# Side-chain changes in a minibinder directed at nuclear protein SET

The target is nuclear protein SET from Alphaproteobacteria, possibly a single domain of it. Its site combines strand residues Ile50, Val51, Ser52 and Ser69 with loops carrying His13, Asp16, Asp17, Ala48, Gly49, Glu54, Cys56, Gly70, Thr71 and Arg72, as detailed in the mutants below.

Target sequence: MTSAPDWATARQHQDDDAIEVVRLDDSRGLGVRARRSFAAGAVIHRFAGIVSEEICQHSLQIDASRHISGTRYIGYLSHGCDPNSRLDMAGFTLVALRAIAPDDVLTVDYADTEDRLHRQFACRCGAASCRGWVHGRDEAPSDEGLAWLAEHDAR

Starting binder: GQEFESARDAARFLLEEFREIIEIIRRDKEEGRERLEDLREDLEDFLDENPDADSELRNVLKDAISIIDFLIENDKVGKIKYIQEFLSYLADQ

The starting binder, a helical protein of 93 residues, is the first lead. It meets the target mainly through helix 3, supported by helices 2 and 4. All structures and binding outcomes here come from computation, not measurement. Each mutant is built on the current lead and compared with it, and mutations always refer to the binder.

## 1. Lys62Asn/Ile67Phe

With Lys62Asn/Ile67Phe, predicted affinity falls sharply, and no reliable binding mode emerges. In the lead, both residues lie on helix 3: Lys62 forms salt bridges with target Asp16 and Asp17, and Ile67 rests on target Gly49 and Ile50. Asparagine lacks the charge, and a rigid phenyl ring may crowd the target backbone. Either could be responsible.

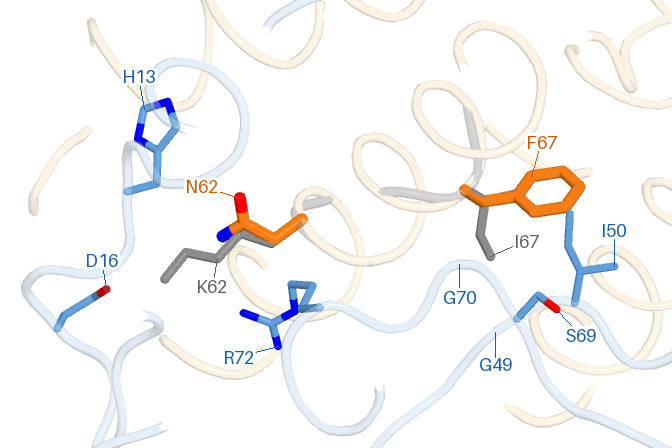
Lys62Asn/Ile67Phe on the lead's pose near target His13, Asp16, Gly49, Ile50 and Arg72, with old side chains gray, new ones orange and target residues blue. Dashes in these pictures mark polar contacts in a single prediction; the text goes by what most predictions agree on, which may be fewer bonds.

## 2. Glu37Arg/Ile67Ala/Phe70Tyr

Glu37Arg/Ile67Ala/Phe70Tyr is expected to reduce affinity. Ala67 still touches target Ile50 but no longer reaches Gly49. On the same helix, Phe70 lies against target Ile50, Cys56, Ser69 and Gly70, whereas tyrosine loses Cys56. Position 37 makes no lasting contact either way, so thinner nonpolar packing is the likely cost.

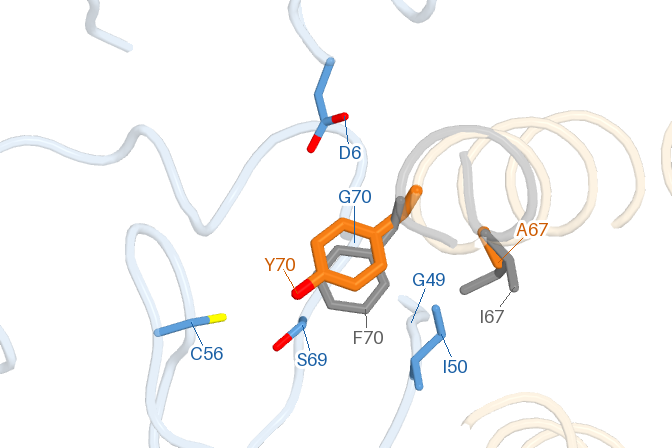
Phe70Tyr and Ile67Ala beside target Gly49, Ile50, Cys56, Ser69 and Gly70.

## 3. Ser66Val/Phe70Trp

For Ser66Val/Phe70Trp, predicted affinity falls steeply and the binder's placement becomes uncertain. Ser66 on helix 3 hydrogen-bonds to the backbone of target Gly70, which a valine side chain cannot do. Tryptophan may also be too large for the space Phe70 fills.

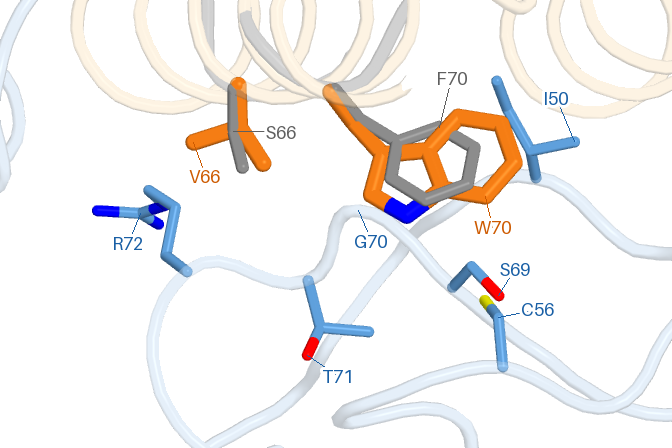
Phe70Trp and Ser66Val on the lead's pose, with target Ile50, Cys56, Gly70 and Arg72.

## 4. Ala64Ile/Ile67Met

Ala64Ile/Ile67Met is expected to enhance affinity, and this mutant becomes the current lead. Met67 keeps isoleucine's contacts with target Gly49 and Ile50 and adds Ala48, plausibly because a flexible, unbranched chain follows this surface better. Position 64 has no steady target contact, though an indirect contribution is possible.

The binder also shifts. Its Ser66 now packs against target Arg72 and its Tyr82 against Ile50, while Glu44 and Leu47 leave target His13 and Arg58 leaves Asp16.

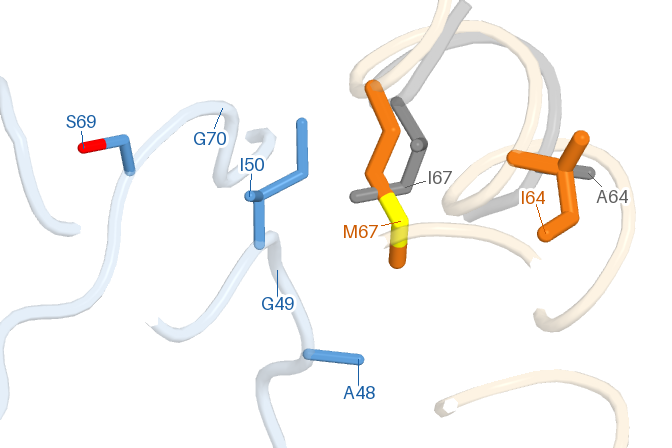
Ile67Met and Ala64Ile with target Ala48, Gly49 and Ile50.

## 5. Lys62Gly/Glu73Ala

Under Lys62Gly/Glu73Ala, predicted affinity falls. Lys62 pairs with target Asp17 and lies along Arg72 despite their like charges. Glycine loses the pairing, only grazes Arg72 and may loosen helix 3. Binder Arg58 regains target Asp16 in the shifted complex, apparently without compensating. Position 73 is not a steady contact.

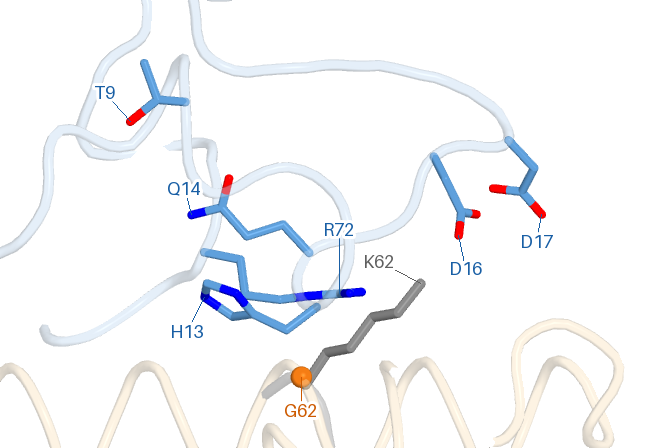
Lys62Gly near target His13, Asp16, Asp17 and Arg72.

## 6. Asp45Glu/Met67Tyr

Asp45Glu/Met67Tyr is expected to reduce affinity greatly, and the complex cannot be modelled with confidence. Asp45 on helix 2 has no regular target partner, so suspicion falls on the loss of Met67. Together with mutant 1, this suggests that aromatic rings fit poorly against target Ala48, Gly49 and Ile50.

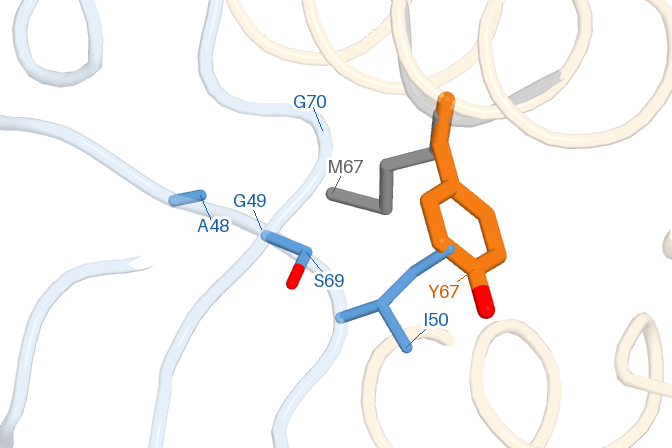
Met67Tyr on the lead's pose beside target Ala48, Gly49 and Ile50.

## 7. Asp48Arg/Met67Ala

With Asp48Arg/Met67Ala, predicted affinity falls heavily and no dependable pose remains. Alanine is probably too short to replace methionine's packing. However, Ala67 allowed a defined complex in mutant 2, so the charge reversal may also matter. Asp48 on helix 2 has no steady contact in this lead, but hydrogen-bonds to target His13 in the starting design.

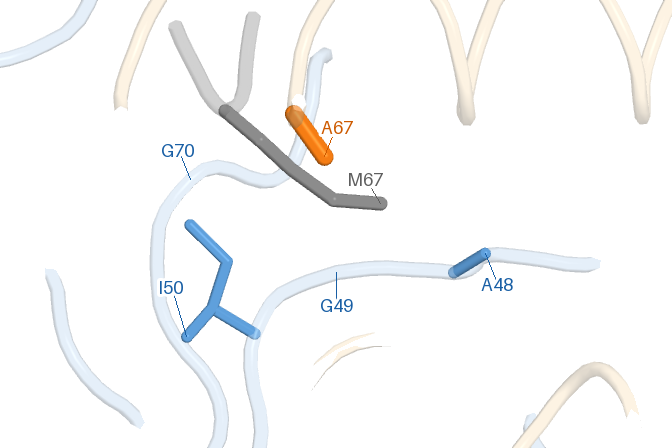
Met67Ala beside target Ala48, Gly49, Ile50 and Gly70.

## 8. Glu44Gln/Lys62Asn

Glu44Gln/Lys62Asn is expected to reduce affinity. Asn62 still packs against target Arg72 but loses the salt bridge to Asp17, and position 44 has no stable contact before or after. As in mutant 5, the binder moves and its Arg58 picks up target Asp16. The shared pattern points to the value of a positive charge at position 62.

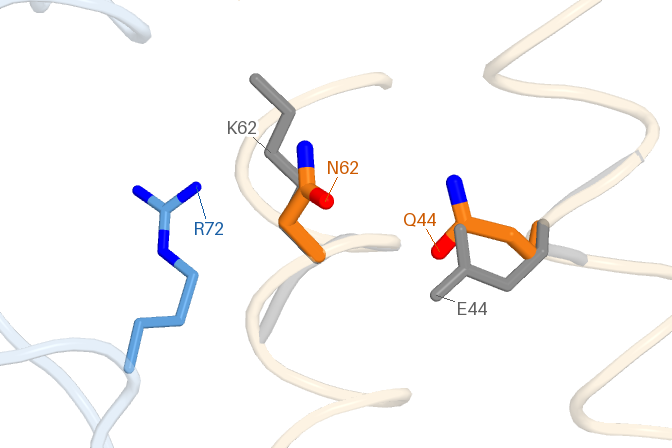
Lys62Asn and Glu44Gln with target Arg72, the earlier binder laid onto the new pose.

## 9. Asp69Met/Phe70Tyr

Asp69Met/Phe70Tyr leaves predicted affinity essentially unchanged, and the lead is kept. Tyr70 again loses target Cys56, while Met69 on helix 3 reaches target Ala10 where aspartate had no steady partner. With a shift in pose, binder Leu47 recovers target His13 and Arg58 recovers Asp16. These gains may offset a cost of tyrosine, or tyrosine may simply be tolerated.

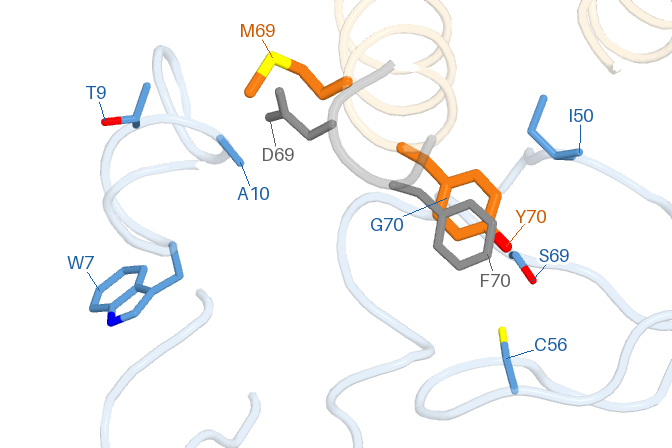
Phe70Tyr and Asp69Met with target Ala10, Ile50, Cys56 and Gly70.

## 10. Asp63Glu/Asp69Ser

For Asp63Glu/Asp69Ser, predicted affinity falls markedly, with no trustworthy pose. Asp63 on helix 3 sits against target Ala48 and forms a salt bridge with Arg72. Glutamate preserves the charge, but its extra methylene may misplace the carboxylate. Asp69 has no steady contact, making position 63 the likelier cause.

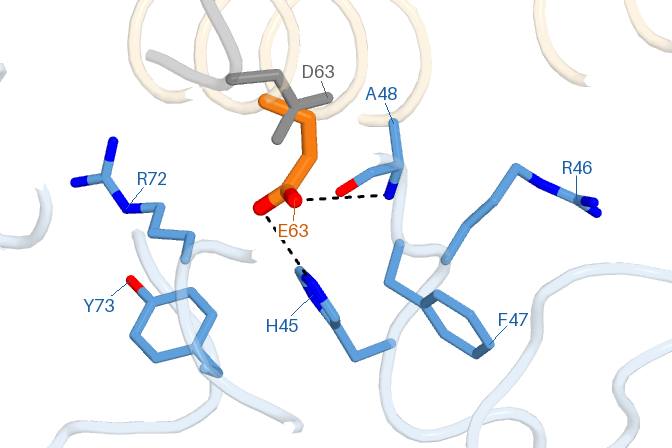
Asp63Glu near target Phe47, Ala48, Arg72 and Tyr73.

## 11. Arg40Gln/Asp69Met

Arg40Gln/Asp69Met is expected to have little effect on affinity and is not carried forward. Position 40 on helix 2 stays out of steady contact. In a shifted pose, Met69 merely brushes target Pro5, suggesting that it has no fixed partner near the target's N terminus.

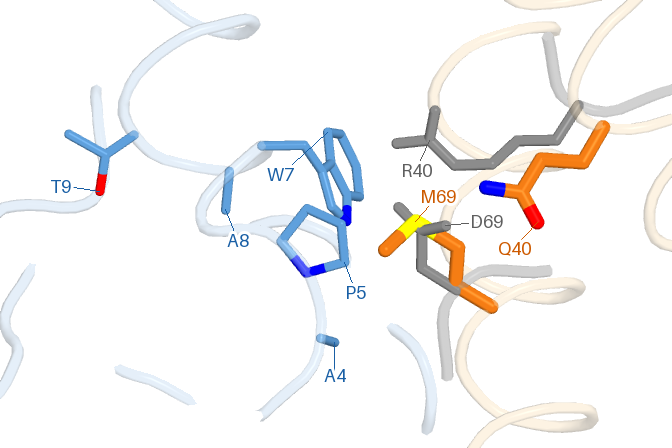
Asp69Met and Arg40Gln with target Pro5, Trp7 and Thr9.

## 12. Ile80Val/Ser88Glu/Ala91Leu

With Ile80Val/Ser88Glu/Ala91Leu, predicted affinity rises, and all three mutations enter the current lead. These helix 4 positions have no steady target contact before or after. The pose shifts, and binder Ser66 stops packing against target Arg72. The contacts do not explain the gain.

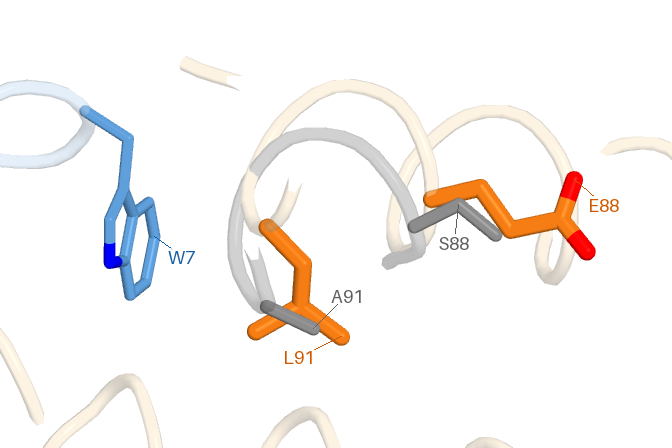
Ala91Leu and Ser88Glu with target Trp7, the earlier binder laid onto the new pose.

## 13. Ser6Leu/Ala7Ser/Asn59Glu

After Ser6Leu/Ala7Ser/Asn59Glu, predicted affinity holds about level, so the lead stands. Asn59 on helix 3 hydrogen-bonds to target Arg72 and the Gln14 backbone. Glutamate forms a salt bridge with Arg72 but approaches target Asp15 and Asp16, so attraction and repulsion may cancel.

Near the binder's N terminus, Leu6 grazes target Ala10 and position 7 makes no lasting contact. As the binder shifts, its Phe46 and Leu57 meet target Ala8 and Trp7, respectively, while Lys62 loses Asp16.

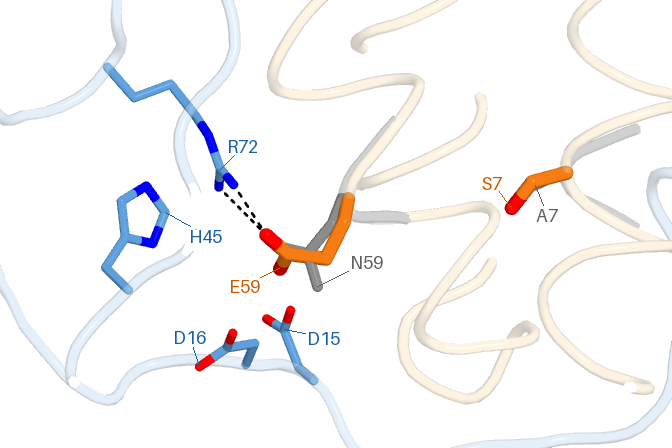
Asn59Glu and Ala7Ser with target Asp15, Asp16 and Arg72, the earlier binder laid onto the new pose.

## 14. Ile22Tyr/Lys79Asn

Ile22Tyr/Lys79Asn is expected to enhance affinity, making this mutant the current lead. Lys79, in the loop before helix 4, forms a salt bridge with target Glu54, which asparagine hardly touches. Position 22 on helix 1 has no steady contact with either residue. The pose shifts and restores binder Ser66's packing on target Arg72. The lost salt bridge appears dispensable, but the source of the gain is unclear.

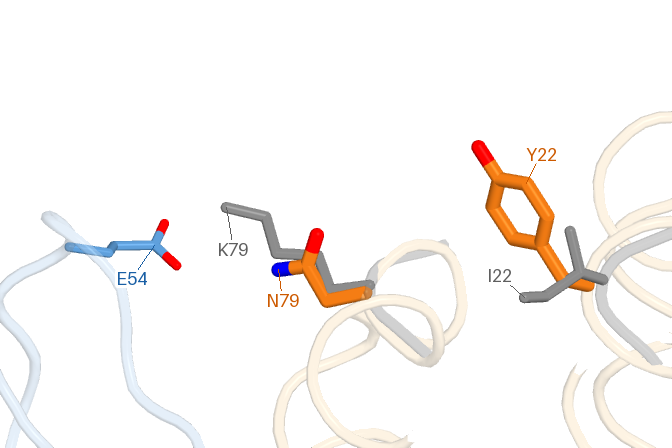
Lys79Asn and Ile22Tyr with target Glu54, the earlier binder laid onto the new pose.

## 15. Asp48Glu/Asp63Gln/Asp69Met

With Asp48Glu/Asp63Gln/Asp69Met, predicted affinity falls sharply and the binding mode is unresolved. Glutamine removes the charge that pairs Asp63 with target Arg72 and, like glutamate in mutant 10, lengthens the side chain. Glu48 may also disturb the hydrogen bond Asp48 makes to target His13 in this lead. Met69, tolerated earlier, is a less likely cause.

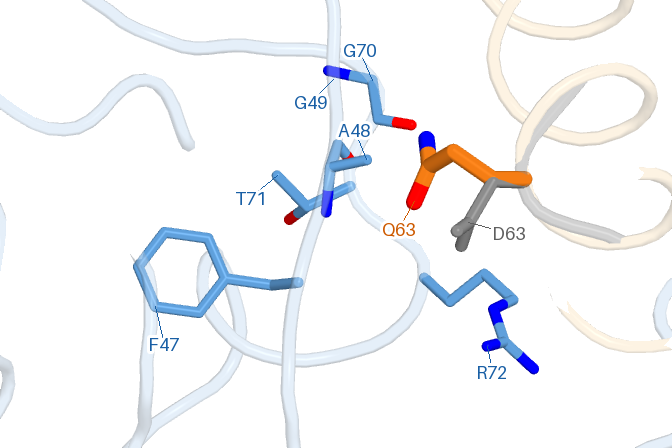
Asp63Gln on the lead's pose near target Ala48, Gly70 and Arg72.

## 16. Asn59Arg/Ser66Lys/Tyr82Val

Asn59Arg/Ser66Lys/Tyr82Val is expected to reduce affinity severely, leaving no credible pose. In the lead, Asn59 hydrogen-bonds to target Arg72, and Ser66 to the backbone of Gly70 and Thr71. Their long, cationic replacements could crowd and repel Arg72. Valine also removes the Tyr82 ring on helix 4 that covers target Ile50 and Ser52. These effects cannot be separated.

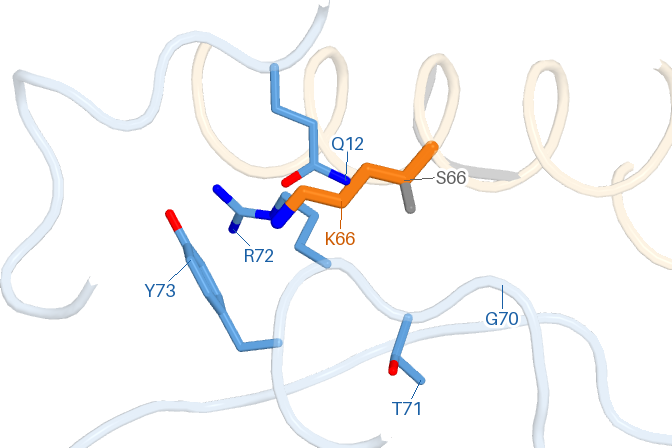
Ser66Lys on the lead's pose near target Gly70, Thr71 and Arg72.

## The best design and what the target favors

The best design is mutant 14, carrying Ile22Tyr/Ala64Ile/Ile67Met/Lys79Asn/Ile80Val/Ser88Glu/Ala91Leu. Its predicted affinity is far above that of the starting binder, and its interface is modelled with confidence.

Final binder: GQEFESARDAARFLLEEFREIYEIIRRDKEEGRERLEDLREDLEDFLDENPDADSELRNVLKDIISMIDFLIENDKVGNVKYIQEFLEYLLDQ

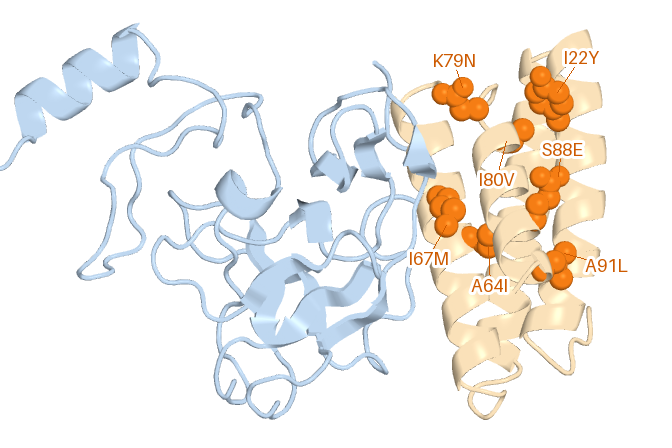
The whole final complex, with the target pale blue, the binder pale orange and side chains that differ from the start as orange spheres.

Because mutations were tested in groups, preferences at single positions are inferences. The predictions favor nonpolar packing around target Ile50, supplied by binder Met67, Phe70, Leu71, Tyr82 and Ile83, with Phe86 on target Ala48. Position 67 appears to suit a long, flexible side chain. Phenylalanine is the safest choice at 70, with tyrosine sometimes tolerated.

Around target Arg72, the predictions favor short polar residues on the binder: Asp63 for the salt bridge, Ser66 for hydrogen bonds to the neighboring backbone, and Asn59, where glutamate is also tolerated. Binder Lys62 and Arg58 answer target Asp16 and Asp17, Leu47 and Asp48 meet His13, and Lys76 pairs with Glu54.

The predictions argue against alanine or aromatic rings at binder position 67, tryptophan at 70, loss of the charge at 62, longer side chains at 63, bulkier ones at 66, and added positive charge beside target Arg72.